The target is a WYL domain-containing protein, or possibly one domain of it. The site is mostly beta strand, with a short helical stretch and loop residues near both ends of the chain.

Target sequence: MDNKEIKILYTNWKGETTIRRIIPKKIVFESNEWHKEEQWCLRAHDCDKDTERTFACKDIKQWTID

The starting binder, an antibody Fv: VH: EVQLVQSGGGLVQPGRSLRLSCTASGFTFSIFNMSWVRQAPGKGLEWVGFILIKAQGGTTEYAASVKGRFTISRDDSKSIAYLQMNSLKTEDTAVYYCTRGVLIFDYWGQGTLVTVSS VL: DVVMTQSPLSLPVTPGEPASISCRSSQSYRLNENLDLLDWYLQKPGQSPQLLIYLGSNRASGVPDRFSGSGSGTDFTLKISRVEAEDVGVYYCMQATHNYIATFGPGTKVDIK

Predicted structure:
């Protein structure tokens, strides 16, 4: 990942789709407390919340690069 | 910088086949959905189809005008999207663009001319 | 099937004047109450299309603020507050469905008179 801020269209666990500003860090195939089954995940800095977050790749509807 | 560099066009006779390539650089190709859009000479833009990333099942879909004849594929290890065009017709004559995305087309290749003529 | 229309189809302009292009779709596709699946693209002469406006009203990176998108549902407008010579080209609206089927409008050719 090139550490540039990008925007993604992400659908959260409630089914709401919003634009998120993120800095992508790493793609991993893993499980966690939010989903027991292993799946592709994007670890990223959430620029709007200023915190590290993990996004399910299957829920990223669209990527954009700014 | 994001780049989509296209190749594989040309002049072909009706009924023949041609494969277009779209080589990506400057971004992690395997996490971006890809689409193809074409433009007949002097005409508007026409969506051709898409391919989703492996994490979303690698699913493809096509415009009715090309379904059954065209196949979209991708090679994530090489960062290349392909458009396989079989049973070409004169009405397939167009500049073909690869583009990044399925809802928003934020980067476009330079276009590849395909001419289908006797 | 989604049917897209644009008005006008041809728009001669003088540099410095405003311009307005209308796009209408036969069906509404929205991600939420604030985001419509409607984009605007510009194709300058001899060039590939480029993204101008996405999801109704969002300007793409590097697009000057003289471009603005508005509207919702089935009725959308692209405005250029002061046309510059570099804005010449064909403007297309495009609507995607929730399963990624895309339909372009017929295009509006903007040209210097």
């Amino acid at each position: 990942m090139d550490n540039k801020e990008i925007k993604i269209l992400y659908t959260n666990w409630k089914g709401e789709t919003t634009i998120r500003r993120i800095i992508p860090k790493k793609i991993v195939f893993e499980s966690n407390e939010w989903h027991k089954e292993e799946q592709w995940c994007l670890r990223a800095h959430d620029c709007d919340k200023d915190t590290e977050r993990t996004f399910a790749c299957k829920d990223i509807k669209q990527w954009t690069i700014d | 910088e994001v780049q989509l560099v296209q190749s594989g066009g040309g002049l072909v006779q009706p009924g023949r086949s041609l494969r277009l390539s779209c080589t990506a650089s400057g971004f992690t190709f395997s996490i971006f959905n890809m689409s193809w859009v074409r433009q007949a000479p002097g005409k508007g833009l026409e969506w051709v189809g898409f391919i989703l990333i492996k994490a979303q099942g690698g699913t493809t879909e096509y415009a009715a005008s090309v379904k059954g004849r065209f196949t979209i594929s991708r090679d994530d290890s090489k960062s290349i999207a392909y458009l396989q065009m079989n049973s070409l017709k004169t009405e397939d004559t167009a500049v073909y663009y690869c583009t990044r995305g399925v809802l928003i087309f934020d980067y476009w290749g330079q276009g590849t001319l395909v001419t289908v003529s006797s | 099937d989604v049917v897209m229309t644009q008005s006008p189809l041809s728009l001669p302009v003088t540099p410095g004047e405003p311009a307005s292009i209308s796009c209408r779709s036969s069906q509404s596709y929205r991600l939420n109450e604030n985001l419509d699946l409607l984009d605007w693209y510009l194709q300058k002469p001899g060039q590939s299309p480029q993204l101008l406006i996405y999801l109704g009203s969002n300007r793409a990176s590097g697009v000057p603020d003289r471009f603005s998108g508005s509207g919702s549902g089935t009725d959308f407008t692209l405005k250029i507050s002061r046309v510059e010579a570099e804005d010449v080209g064909v403007y297309y609206c495009m609507q995607a469905t929730h399963n990624y089927i895309a339909t372009f409008g017929p295009g509006t050719k903007v040209d210097i008179k």

Binder residues are labelled heavy or light and numbered sequentially along each chain. All structures and outcomes here are computed predictions, untested by experiment.

## Mutant 1

Heavy Phe32 goes to Tyr, heavy Val102 to Thr, heavy Ile104 to Pro and light Asn99 to Leu. The phenylalanine rests on target Trp63, the valine and isoleucine backbones hydrogen-bond to target Gln62, and the asparagine has no steady partner.

Predicted affinity is lower, and no reliable complex emerges. Proline lacks a backbone NH and may disrupt bonding to target Gln62, though its effect is not isolated.

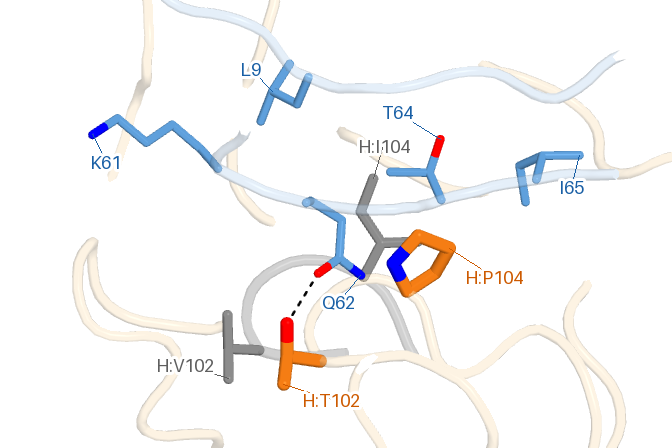
Heavy Ile104 to Pro and Val102 to Thr near target Gln62, with old side chains gray, new ones orange and target residues blue. Dashes in these pictures mark polar contacts in a single prediction; the text counts only contacts that most of the models share.

## Mutant 2

Heavy Ile31, against target Ile27 and Trp63, goes to Phe, and heavy Ala55, against target Trp40, to Met. Heavy Gly101 to Gln and light Tyr54 to Glu replace residues that only graze the target.

Predicted affinity is far lower. The binder cannot be placed with confidence, but three enlarged side chains may crowd the interface.

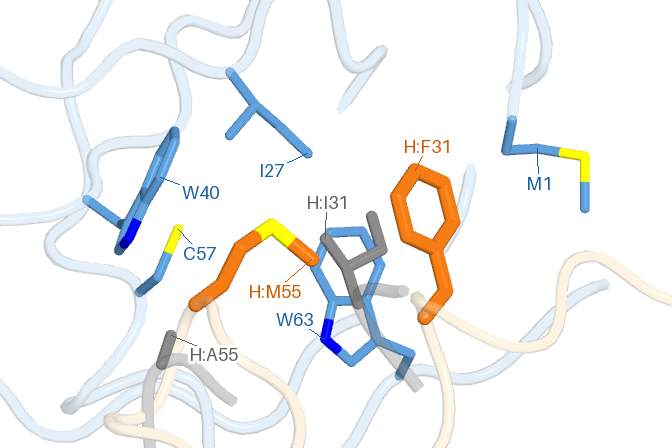
Heavy Ile31 to Phe and Ala55 to Met, with target Ile27, Trp40 and Trp63.

## Mutant 3

Heavy Ile104, which lies against target Gln62, goes to Arg. Heavy Asp106, skimming target Trp63 through Ile65, goes to Leu.

The pair is expected to reduce affinity sharply. The binding geometry is uncertain, though a long, charged arginine plausibly fits poorly where isoleucine packed.

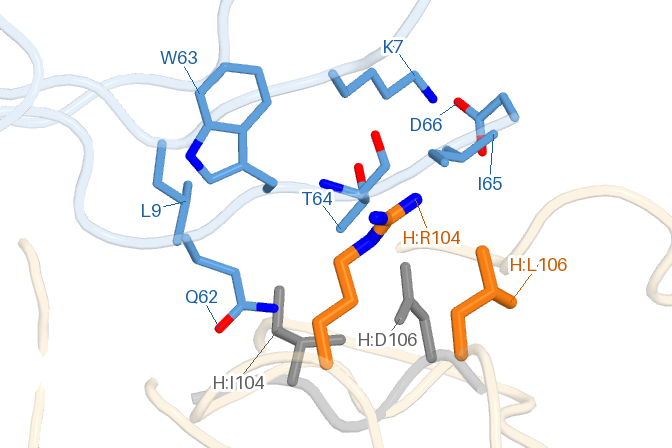
Heavy Ile104 to Arg and Asp106 to Leu, overlaid on the baseline pose beside target Gln62 through Asp66.

## Mutant 4

Heavy Leu103, whose backbone bonds to target Gln62, and the lightly engaged heavy Asp106 both go to Val.

The predicted effect is negative, with no dependable structure to explain it. The starting design remains the baseline.

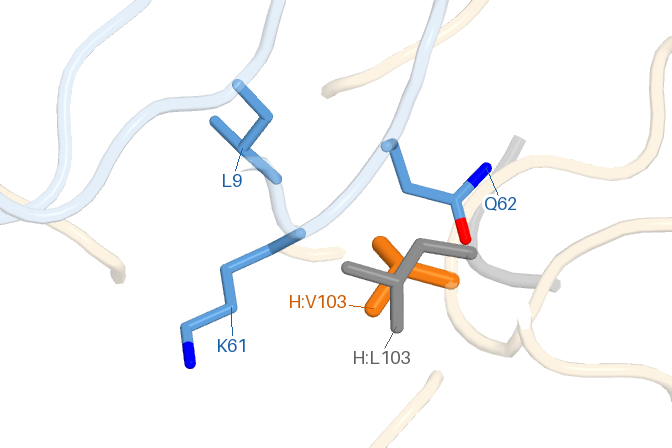
Heavy Leu103 to Val, with target Leu9, Lys61 and Gln62.

## Mutant 5

Heavy Asn33, which brushes target Lys61, and light Ala60, which has no steady contact, both go to Phe.

Predicted affinity is higher, and both changes enter the baseline. Heavy Phe33 packs against target Lys61, Gln62 and Trp63, while light Phe60 just reaches target Ile65 and Asp66. The heavy chain also gains contacts with target Met1 and Cys57. Aromatic packing around the tryptophan is a likely benefit, although either change could contribute.

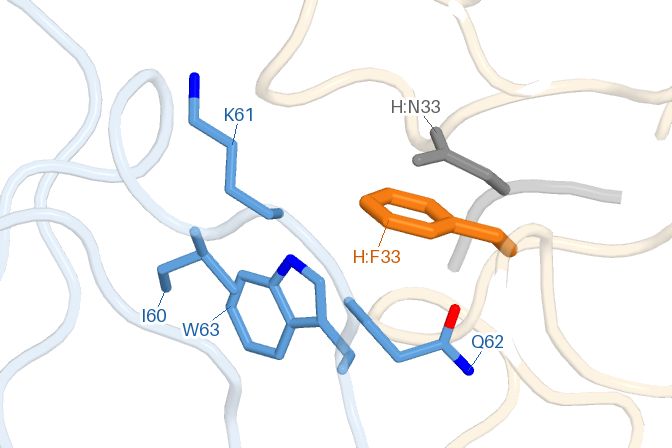
Heavy Asn33 to Phe, with target Lys61, Gln62 and Trp63.

## Mutant 6

Heavy Thr28, on target Met1, goes to Tyr, and light Leu35, on target Ile19, to Thr. Heavy Phe33 to Val and heavy Leu103 to Phe alter two residues lying against target Lys61 and Gln62.

Predicted affinity is much lower, with no convincing pose. Shrinking heavy Phe33 and light Leu35 may sacrifice packing that new rings elsewhere cannot replace.

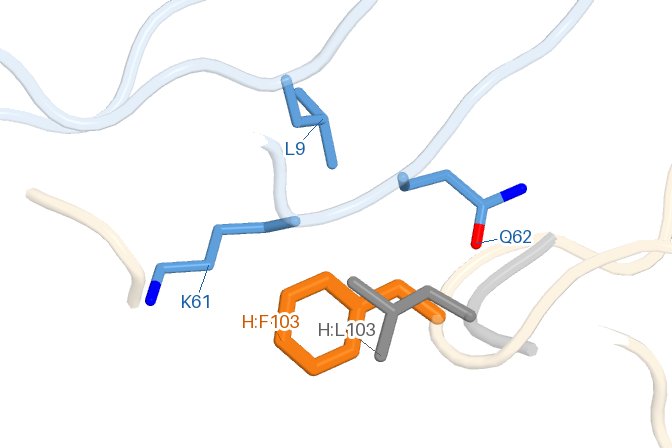
Heavy Leu103 to Phe, with target Leu9, Lys61 and Gln62.

## Mutant 7

Heavy Asp106, grazing target Thr64 and Ile65, goes to Glu. Light Leu31, resting on target Leu9 and Thr17, goes to Ile.

Together they are expected to reduce affinity. Yet the glutamate packs against target Thr64 and bonds to the target Ile65 backbone, and the isoleucine keeps both partners. Light Leu55 shifts from target Leu9 to Ile19, but the contacts do not clearly explain the loss.

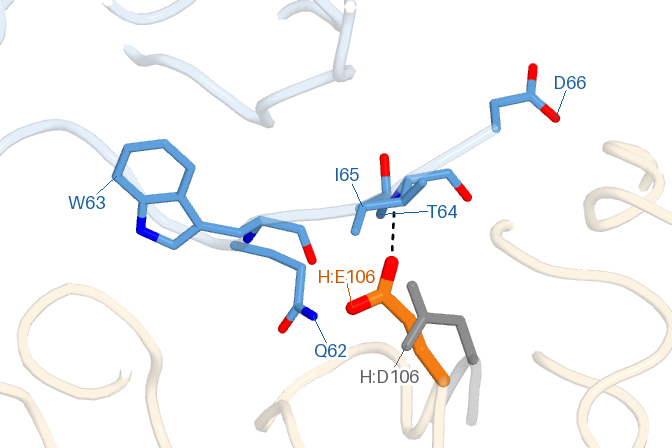
Heavy Asp106 to Glu, with target Thr64, Ile65 and Asp66.

## Mutant 8

Light Asn32, hydrogen-bonded to the target Thr17 backbone, goes to Ser. Light Tyr100, which leans on target Lys61 and bonds to its backbone, goes to Gln.

The predicted effect is positive, making this the baseline. Both new residues keep only faint contact and both hydrogen bonds vanish, so the interface offers no obvious reason for the gain.

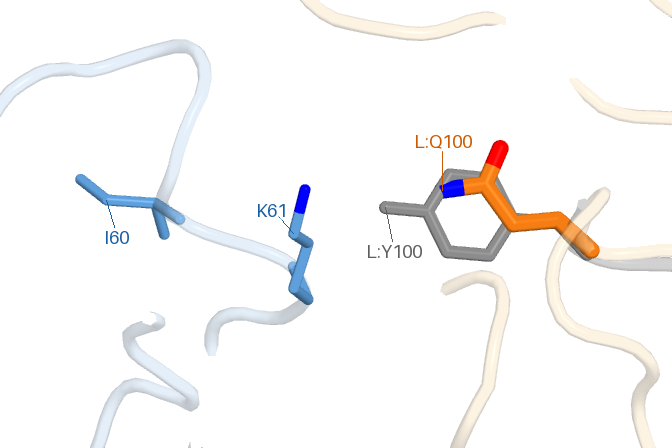
Light Tyr100 to Gln, with target Ile60 and Lys61.

## Mutant 9

Heavy Gln56, bonded to the backbones of target Cys57 and Ile60, goes to Asn. Light Gln100, brushing target Lys61, returns to Tyr. Light His98 to Gly and light Ile101 to Arg change residues without steady target contacts.

Predicted affinity is far lower. The tyrosine regains its contacts, but heavy Asn56 retains only the bond to target Cys57, probably being too short to bridge both backbone sites. The other two changes still make no steady contact but might reshape their loop.

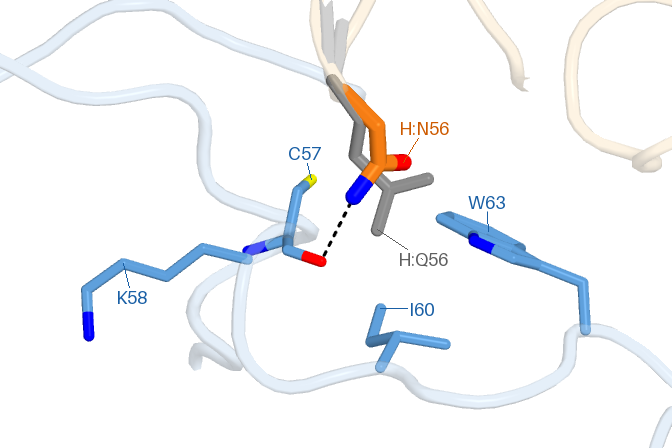
Heavy Gln56 to Asn, with target Cys57, Ile60 and Trp63.

## Mutant 10

Heavy Thr28, now bonded to the target Asp2 backbone, goes to Val. Heavy Ile104, against target Gln62, goes to Thr.

The predicted effect is strongly negative, and the complex is unresolved. Losing a bonding hydroxyl at the first position or nonpolar bulk at the second could be responsible.

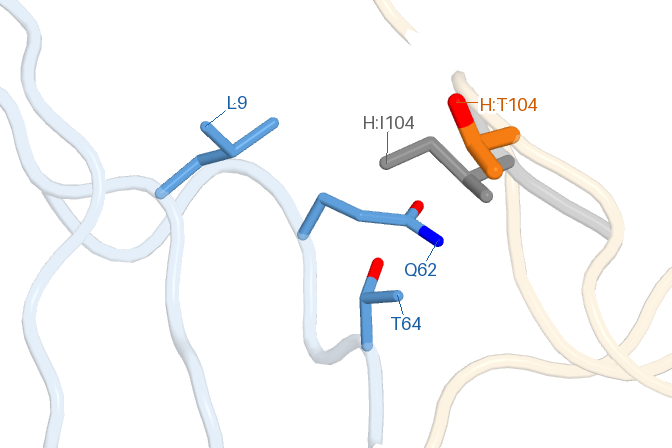
Heavy Ile104 to Thr, with target Leu9, Gln62 and Thr64.

## Mutant 11

Heavy Arg100, on target Ile65, goes to Asn, and heavy Leu103, on target Lys61 and Gln62, to Ile. Heavy Asp106, skimming target Trp63 through Ile65, goes to Glu, and light Gln100, near target Lys61, to Tyr.

This set is expected to enhance affinity greatly and becomes the baseline. Heavy Glu106 packs against target Thr64 and Ile65 and bonds to the backbones of target Ile65 and Asp66, despite the latter's like charge. Heavy Asn100 hardly contacts target Ile65, while heavy Val2 and Phe27 now pack there. Heavy Ile103 keeps its backbone bond, and light Tyr100 bonds to the target Lys61 backbone.

Removing the bulky arginine may let the target's tail settle closer. The glutamate and tyrosine each appeared in a losing mutant, so the combination seems to matter.

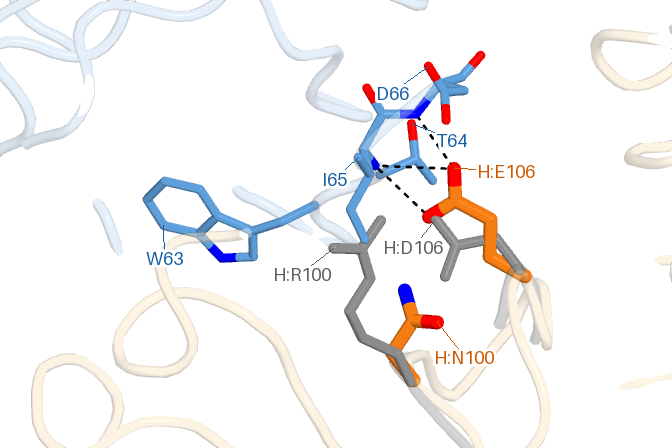
Heavy Asp106 to Glu and Arg100 to Asn, with target Thr64, Ile65 and Asp66.

## Mutant 12

Heavy Thr28, bonded to target Asp2, and light Leu31, covering target Leu9 and Thr17, both go to Asn.

Predicted affinity is much lower. Heavy Asn28 merely brushes target Met1, and light Asn31 only grazes target Thr17. The lost hydrogen bond and nonpolar packing probably outweigh contacts gained elsewhere.

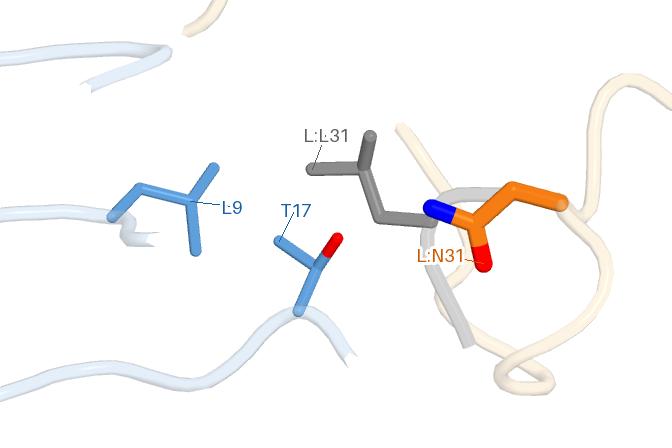
Light Leu31 to Asn, with target Leu9 and Thr17.

## Mutant 13

Heavy Gly101, just touching target Gln62, goes to Glu. Light Leu55, against target Leu9, goes to Trp.

These changes are expected to reduce affinity steeply. No trustworthy pose results, but either position may lack room for a larger side chain.

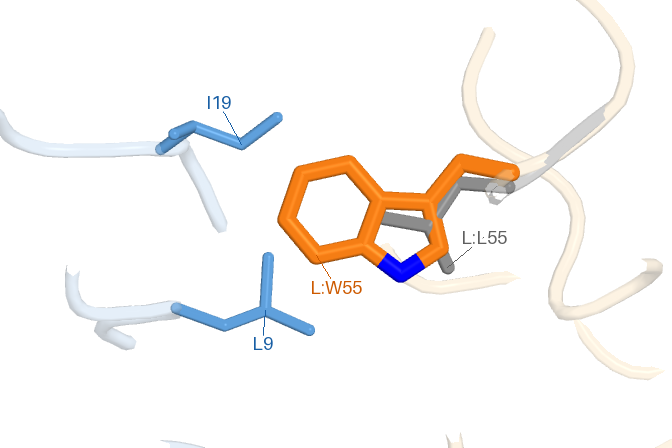
Light Leu55 to Trp, overlaid on the baseline pose beside target Leu9 and Ile19.

## Mutant 14

Heavy Ile53, on target Trp63, goes to Phe. Heavy Ala55, on target Trp40, goes to Asp.

The predicted effect is large and negative. The phenylalanine adds contact with target Cys57, while the aspartate trades packing on target Trp40 for a backbone hydrogen bond. Heavy Gln56 loses its bonds to target Ile60 and Trp63, suggesting that added bulk or charge displaces this loop.

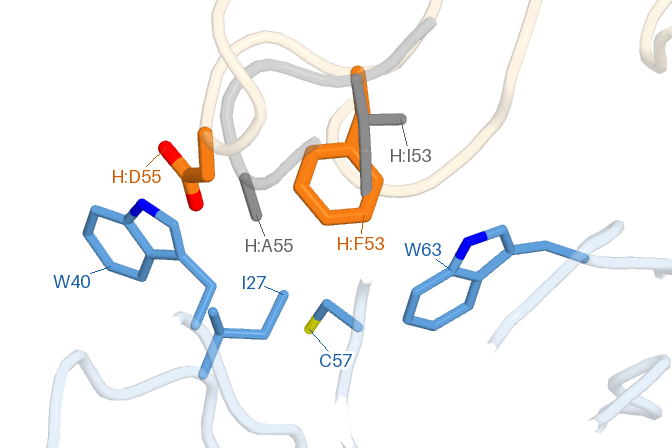
Heavy Ala55 to Asp and Ile53 to Phe, with target Trp40, Cys57 and Trp63.

## Mutant 15

Heavy Phe27, against target Ile65, goes to Tyr. Heavy Glu106, which engages target Thr64 through Asp66, goes to Ile.

Predicted affinity is lower. The tyrosine contacts target Asp2, Lys4 and Ile6 instead, and the isoleucine keeps only its packing against target Thr64. Both changes likely loosen the hold on the target's tail.

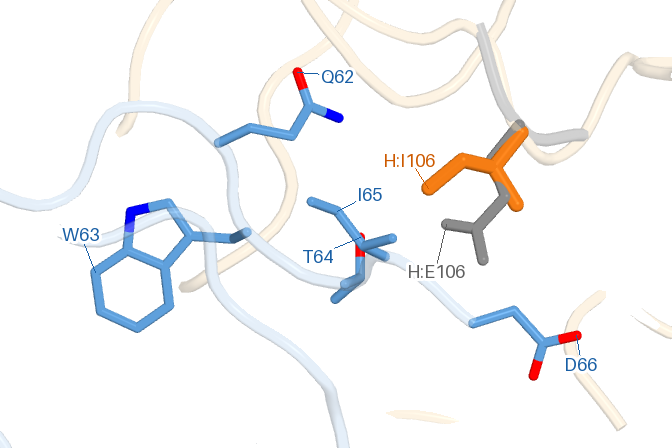
Heavy Glu106 to Ile, with target Thr64, Ile65 and Asp66.

## What the predictions favor

Mutant 11 is the best design, with predicted affinity far higher than the starting design's. It carries heavy Asn33 to Phe, Arg100 to Asn, Leu103 to Ile and Asp106 to Glu, plus light Asn32 to Ser and Ala60 to Phe.

Its sequence: VH: EVQLVQSGGGLVQPGRSLRLSCTASGFTFSIFFMSWVRQAPGKGLEWVGFILIKAQGGTTEYAASVKGRFTISRDDSKSIAYLQMNSLKTEDTAVYYCTNGVIIFEYWGQGTLVTVSS VL: DVVMTQSPLSLPVTPGEPASISCRSSQSYRLSENLDLLDWYLQKPGQSPQLLIYLGSNRFSGVPDRFSGSGSGTDFTLKISRVEAEDVGVYYCMQATHNYIATFGPGTKVDIK

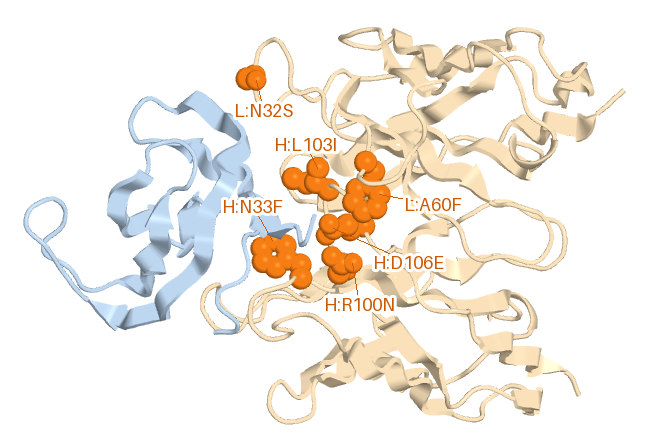
The final complex, with the target pale blue, the binder pale orange and side chains that differ from the start as orange spheres.

The modelled interface centers on target Lys61 through Asp66. The predictions favor backbone hydrogen bonds from heavy 102 to 104 onto target Gln62, with aliphatic side chains along that stretch. Around target Trp63 they favor nonpolar packing from heavy Ile31, Phe32, Phe33 and Ile53. The target's tail suits heavy Phe27 and Glu106 when paired with the smaller Asn at heavy 100.

At the edges, the preference is for Thr at heavy 28, a small Ala at heavy 55, the reach of Gln at heavy 56, and leucines at light 31 and 55 over target Leu9. Because changes always came in groups, the warnings are tentative: avoid enlarging heavy Gly101 or Ala55, shortening heavy Gln56, putting proline or polar residues at heavy 104, or making light 31 polar.